The target was the suppressor of fused domain protein from Pseudoclavibacter alba.

Target sequence: MSETHETASRLEQYLDYLDELVGDAESGEDRVGSTMKGVPDVLAIDYEDAPEEGLMIGFTYGLSLVTHEDWTKARPELCICVESDDPVWALRIAELAERERGISGFEYGEVFELDDPIAPDTDMDGFFVANPIVMDEPLAIVEVGEDLPIRILGVYPVYASERDYIDEYGVEAFWELDWDPYDPKRSPAI

Starting binder sequence: MSERERRREAAEAILEHLADLYRELRELYKKMLEGEPTKDERREWRVLLAKASNIAAYFYNKYV

Computed backbone of the complex, before any changes:
């Protein structure tokens, strides 16, 4: 029996789940080169005009290909949803995943600073981890064969002032402020 | 104030915020029943739902 001809690969199972979740949307892929020997590149997967016209959804595949001491029941992948037609948002979360895999546990409320703004027309230069806003079940587990399932985590773009606020007052306090998580051109909430 | 009292007050404040968000969602839903939702109503719904979902998850992870 060929181990690969009769069963969907881990990646194929993940992509099948994403396609079912998102529905009929145009999709694209890009890759972030791996810096870890023997570990594949991280894929950036984007869906256009999803979940509705004017939005895009980005997902990663590659964060879950490494281990971390905190990942005992599932391994993470990331997602983002913003009002944009630019696949760069999917690429940026894939770059974050590649940079941090094997280092960060991606805990709820964890904050990341980037070297540069996420996209050309924003000053937001970081992300924080929370529940994905495109999922009906924010704690949903994606079954991917014989390995630990994948848990999709949401990442949200933020300004430096907002990272400082989250660090000082907590992520719940930040959710209480008046800001739009879908708007990549929003003003800082603080 | 004791640490136990501080923790209890924080939990109650989060639950009160969740109650307010669900009240807003319910009022928006009533408006949406009057016809097909507008683009602005869909956006407002998505924003409120994202906030409520994340605050509820935060509460569970911290207090349950």
């Amino acid at each position: 029996m060929s181990e690969t001809h009769e069963t969907a690969s881990r990646l194929e199972q993940y992509l099948d789940y994403l396609d079912e979740l998102v529905g009929d949307a145009e999709s694209g892929e890009d890759r972030v080169g791996s810096t870890m020997k023997g570990v594949p590149d991280v894929l950036a997967i984007d869906y256009e005009d999803a979940p509705e016209e004017g939005l895009m959804i980005g997902f990663t595949y590659g964060l879950s290909l490494v281990t971390h001491e905190d990942w005992t029941k599932a391994r993470p992948e990331l997602c983002i949803c913003v009002e944009s037609d630019d696949p760069v948002w999917a690429l940026r979360i894939a770059e974050l995943a590649e940079r941090e895999r094997g280092i960060s546990g991606f805990e709820y409320g964890e904050v990341f600073e980037l070297d540069d703004p996420i996209a050309p027309d924003t000053d937001m230069d970081g992300f924080f981890v929370a529940n994905p806003i495109v999922m009906d079940e924010p704690l949903a587990i994606v079954e991917v064969g014989e390995d630990l399932p994948i848990r999709i985590l949401g990442v949200y773009p933020v300004y430096a002032s907002e990272r400082d606020y989250i660090d000082e007052y907590g992520v719940e306090a930040f959710w209480e402020l008046d800001w739009d998580p879908y708007d990549p051109k929003r003003s800082p909430a603080i | 104030m004791s640490e136990r009292e501080r923790r209890r007050e924080a939990a109650e404040a989060i639950l009160e915020h969740l109650a307010d968000l669900y009240r807003e969602l319910r009022e928006l839903y009533k408006k949406m029943l009057e016809g097909e939702p507008t683009k602005d109503e869909r956006r407002e719904w998505r924003v409120l739902l994202a906030k409520a979902s994340n605050i509820a998850a935060y509460f569970y992870n911290k207090y349950v």

Every structure and binding outcome here came from computational prediction rather than measurement.

The first candidate carried Asn61Glu, on the binder's second helix, where the asparagine had no lasting contact with the target. With this mutation, the modelled complex seemed about as tightly bound, and the starting sequence remained the working design. The glutamate only grazed target Arg151, probably too lightly for the opposite charges to matter.

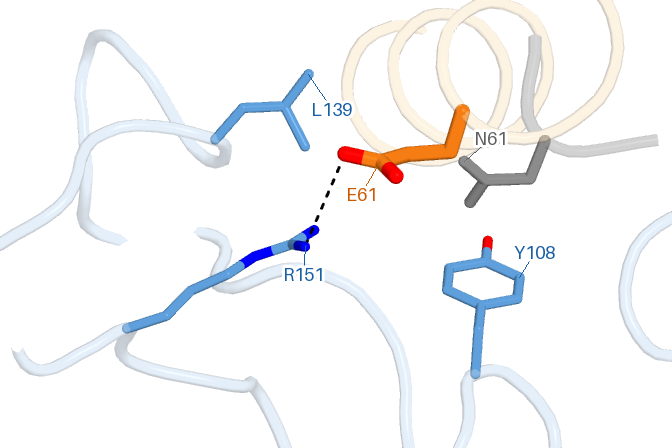
Asn61Glu near target Tyr108, Leu139 and Arg151, with the old side chain gray, the new one orange and target residues blue. Each close-up shows one of several predicted models, with close polar atoms joined by dashes; some don't hold up in repeat predictions, and the text doesn't count them.

Asn54Gln altered a binder residue that hydrogen-bonded to target Tyr108 and the Asn131 backbone, and rested against Asn131 and Trp175. What it did was boost predicted binding, and this candidate became the working design. Glutamine kept the Asn131 and Trp175 contacts but exchanged the bonds to Tyr108 for one to target Tyr156. Its extra methylene probably let the same amide group reach a better-placed partner.

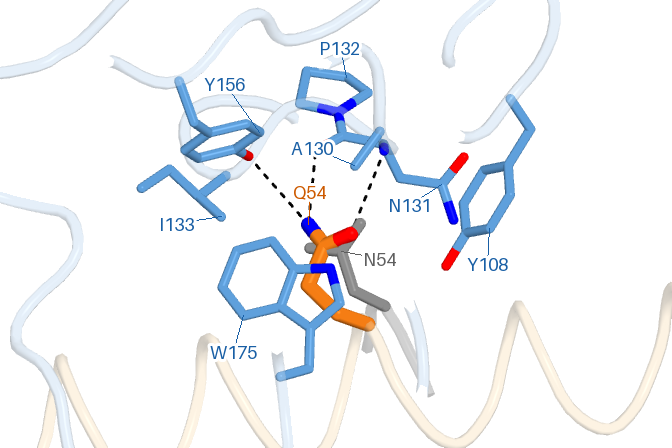
Asn54Gln among target Tyr108, Asn131, Tyr156 and Trp175.

Lys51Leu replaced a binder lysine that lay against target Trp175 and Trp179 and hydrogen-bonded to the backbone of Leu177 and Trp179. With leucine in place, the target was predicted to be engaged far worse than by the working design, and the mutation was dropped. No reliable bound arrangement emerged. Leucine can cover aromatic rings, but it lacks the terminal amine that probably anchored the binder to this loop's carbonyls.

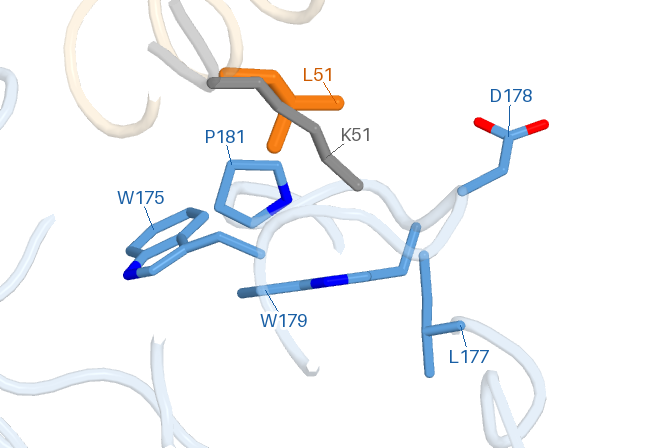
Lys51Leu beside target Trp175, Leu177 and Trp179.

One helical turn away, Val47Asn changed a binder residue nestled against target Asp180 and Pro181. The computed verdict was strongly detrimental, so valine stayed. The model could not place this binder with confidence. A polar amide was probably a poor cover for the proline ring, and asparagine also tends to be less comfortable in a helix.

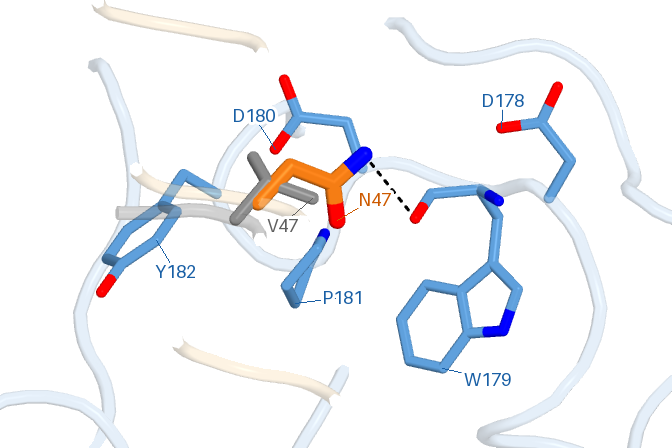
Val47Asn beside target Asp180, Pro181 and Tyr182.

Arg43Tyr substituted a binder arginine that formed a salt bridge with target Glu83. The sequence containing it was predicted to bind far more loosely and was set aside. With no dependable complex to inspect, the likely explanation was that a neutral ring could not replace a flexible, positive side chain among the target's carboxylates.

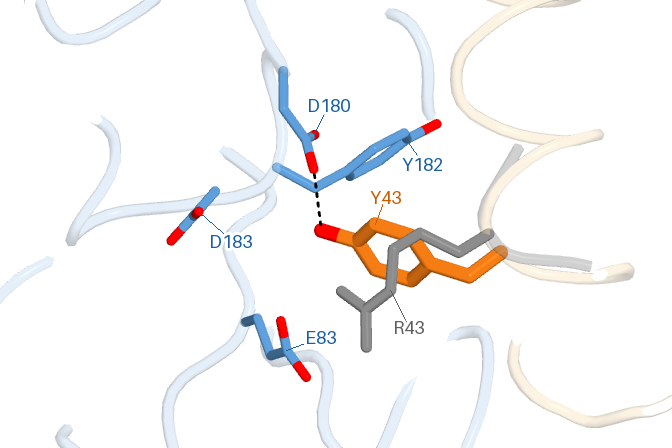
Arg43Tyr near target Glu83, Asp180 and Asp183.

Ala50Met lengthened a binder side chain that had touched only target Ile133. This variant was expected to bind more strongly, and it became the working design. Methionine kept Ile133 and also reached target Tyr156, Trp175 and Tyr182, while binder Arg43 and Val47 gained contact with Tyr182. The flexible, nonpolar chain apparently filled an aromatic-lined space that alanine had left open.

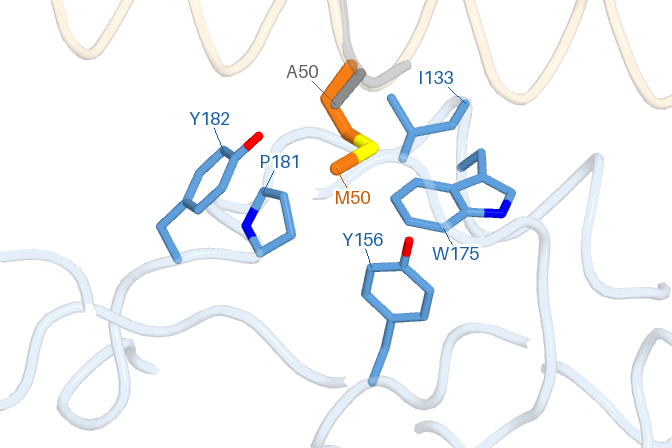
Ala50Met among target Ile133, Tyr156, Trp175 and Tyr182.

Arg43Glu reversed the charge of a binder residue that now bridged to both Glu83 and Asp180 on the target and leaned on Tyr182. With this mutation, the modelled complex seemed far more loosely bound, so arginine was retained. No convincing docked structure resulted. Glutamate would have faced like charges, and together with the tyrosine result this suggested a need for positive charge here.

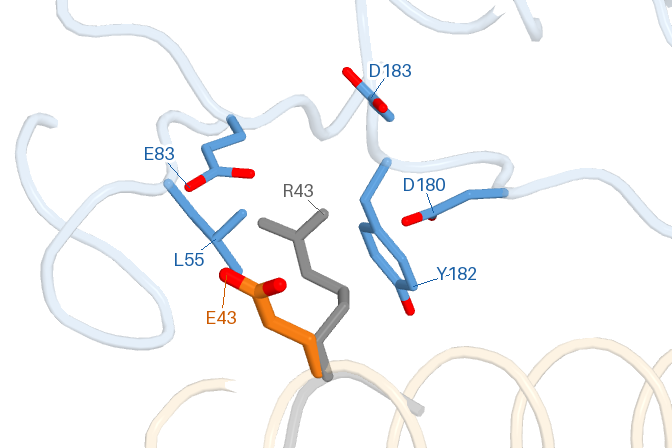
Arg43Glu near target Glu83, Asp180 and Tyr182.

Ser53Leu enlarged a binder residue that just brushed target Ile133. What it did was leave predicted binding about as it was, and it was not adopted. Leucine settled against Ile133, while on the binder's first helix Ile14 lost contact with target Glu172. The gain and loss may have cancelled, or both may have been minor.

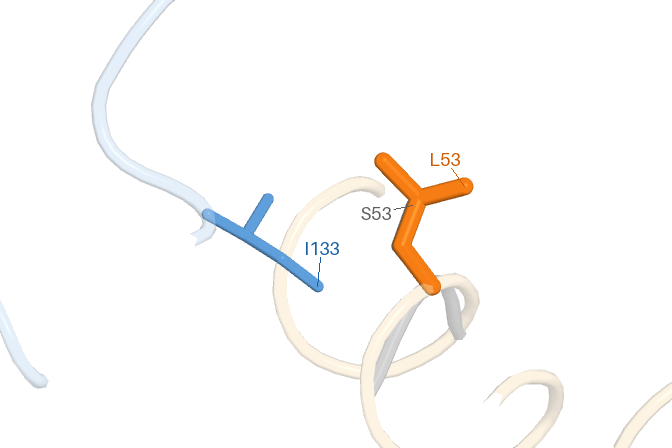
Ser53Leu beside target Ile133.

Lys51Glu returned to the binder lysine that lay along target Trp175 and Trp179 and bonded to the Leu177 and Trp179 backbone. With glutamate in place, the target was engaged far worse in the prediction, and the working design stood. The binder's placement was again uncertain. Like leucine, glutamate could not donate side-chain hydrogen bonds to carbonyls, and it also brought negative charge toward an acidic loop.

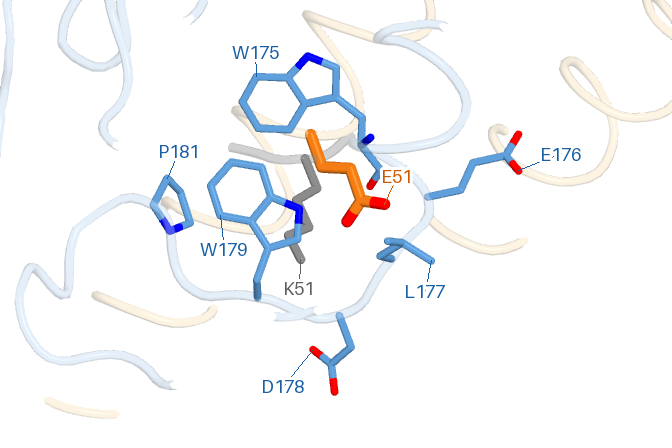
Lys51Glu beside target Trp175, Leu177, Asp178 and Trp179.

Arg46His changed a binder arginine that formed a salt bridge with target Glu52 and pressed against that residue, Leu55 and Tyr182. The computed verdict was essentially inconsequential, and arginine stayed. Histidine hydrogen-bonded to Glu52 and still lay against it and Tyr182. Elsewhere, binder Arg42 picked up a salt bridge to Glu52, and binder Leu49 and Met50 reached target Val134. These contacts together may have made up for the arginine.

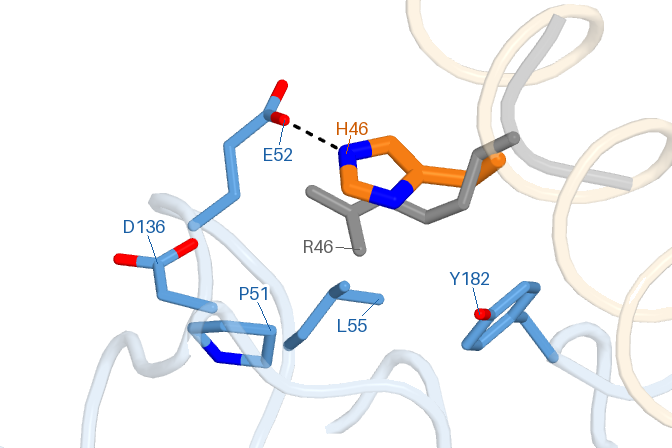
Arg46His near target Glu52, Leu55 and Tyr182.

Arg46Gln replaced the same binder arginine, with its hold on target Glu52, Leu55 and Tyr182. The sequence containing it was predicted to bind more loosely and was discarded. Glutamine hydrogen-bonded to Glu52 but lost the packing, although binder Met50 gained target Pro181. The comparison with histidine suggested that a hydrogen bond alone was insufficient, and that covering Glu52 and Tyr182 mattered too.

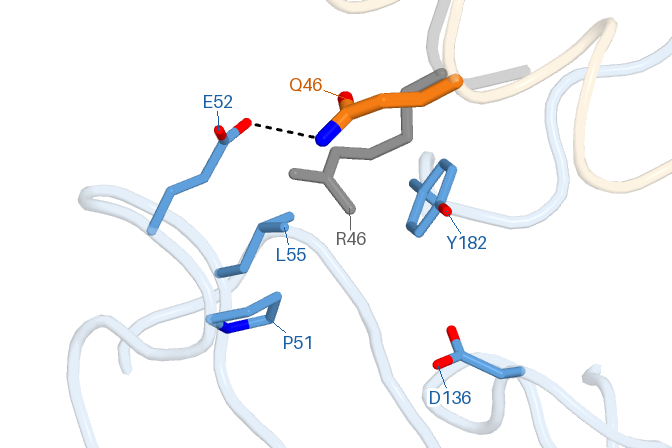
Arg46Gln near target Glu52, Leu55 and Tyr182.

Ser53Gln revisited the binder serine that skimmed target Ile133. This variant was expected to bind about as strongly as the working design, which stayed unchanged. Glutamine rested on Ile133, and binder Met50 again reached target Pro181. Since neither a nonpolar nor a polar extension made a clear difference, this position probably sat at a tolerant edge of the interface.

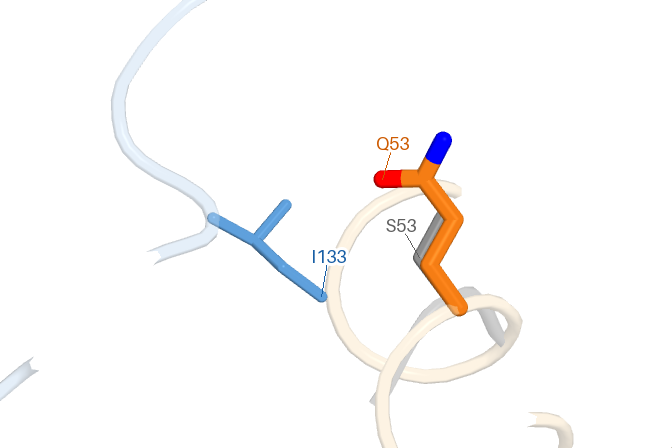
Ser53Gln beside target Ile133.

Ala52Tyr put a large ring at a binder position with no persistent target contact. With this mutation, the modelled complex seemed more tightly bound, and the candidate became the working design. Tyrosine made no lasting target contact either. Binder Met50 gained target Pro181, but that had also happened in candidates that did not improve, so the contacts did not explain the result.

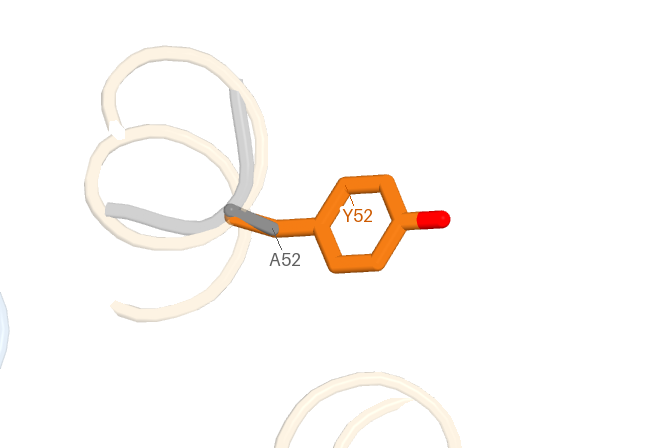
Ala52Tyr, with no target residue close enough to be drawn.

Arg46Glu reversed the charge of a binder residue that by now formed salt bridges with target Glu52 and Asp136, besides touching Leu55 and Tyr182. What it did was reduce predicted binding, so it was not kept. Glutamate held no stable target contact; binder Val47 also lost target Asp180, and binder Gln54 lost target Ile133. Charge repulsion probably added to the loss of packing already seen with glutamine.

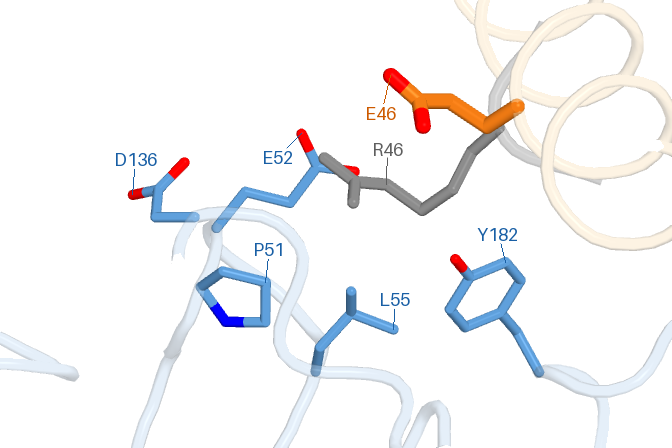
Arg46Glu near target Glu52, Asp136 and Tyr182.

Ile55Val removed one carbon from a binder side chain that sat against target Trp175 and Glu176. With valine in place, the target was predicted to be engaged worse, and isoleucine remained. Valine only grazed target Glu172 and Trp175, and binder Lys51 lost its packing against target Trp179. A new hydrogen bond from binder His17 to Glu172 apparently could not offset the looser fit around the tryptophans.

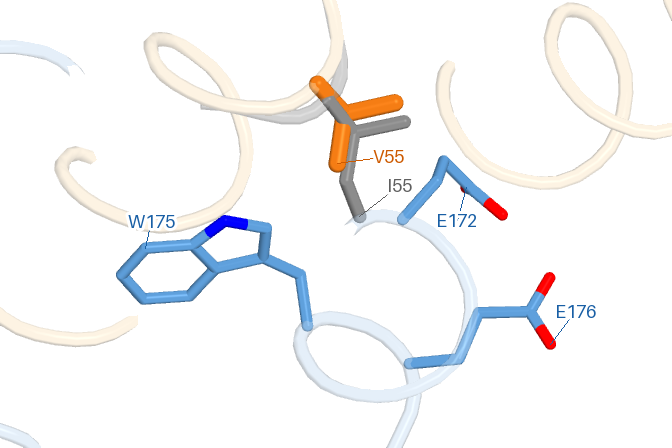
Ile55Val beside target Glu172, Trp175 and Glu176.

The best design overall combined Asn54Gln, Ala50Met and Ala52Tyr. It had a confidently modelled interface and was predicted to bind far better than the starting binder.

Final binder sequence: MSERERRREAAEAILEHLADLYRELRELYKKMLEGEPTKDERREWRVLLMKYSQIAAYFYNKYV

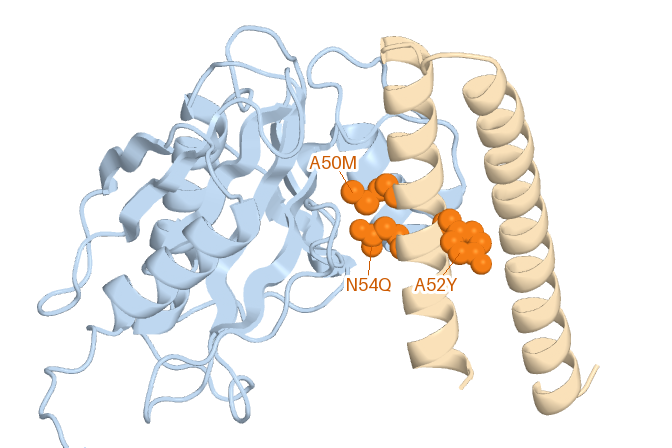
The whole final complex, with the target pale blue, the binder pale orange and the side chains that differ from the start as orange spheres.

For this target, the predictions favored a binder helix that filled the nonpolar space around target Ile133, Trp175 and Tyr182 and offered positive charge to the acidic loops nearby. On the binder, that meant a long, flexible methionine at 50, a small nonpolar valine at 47 and the full length of isoleucine at 55. Glutamine at 54 supplied hydrogen bonds to target Asn131 and Tyr156, lysine at 51 held the backbone of target Leu177 and Trp179, and arginine at 43 paired with target Glu83 and Asp180. Binder position 46 suited arginine or histidine, both able to bond to target Glu52 while covering Tyr182.

Binder Ile14, His17 and Tyr58 also touched the target but went untested. Binder positions 53 and 61 tolerated the mutations tried, and tyrosine at 52 was favored for reasons that remained unclear. The predictions argued most strongly against losing the positive side chain at binder position 43 or 51 and against asparagine at 47, and also against glutamine or glutamate at 46 and a shorter side chain at 55.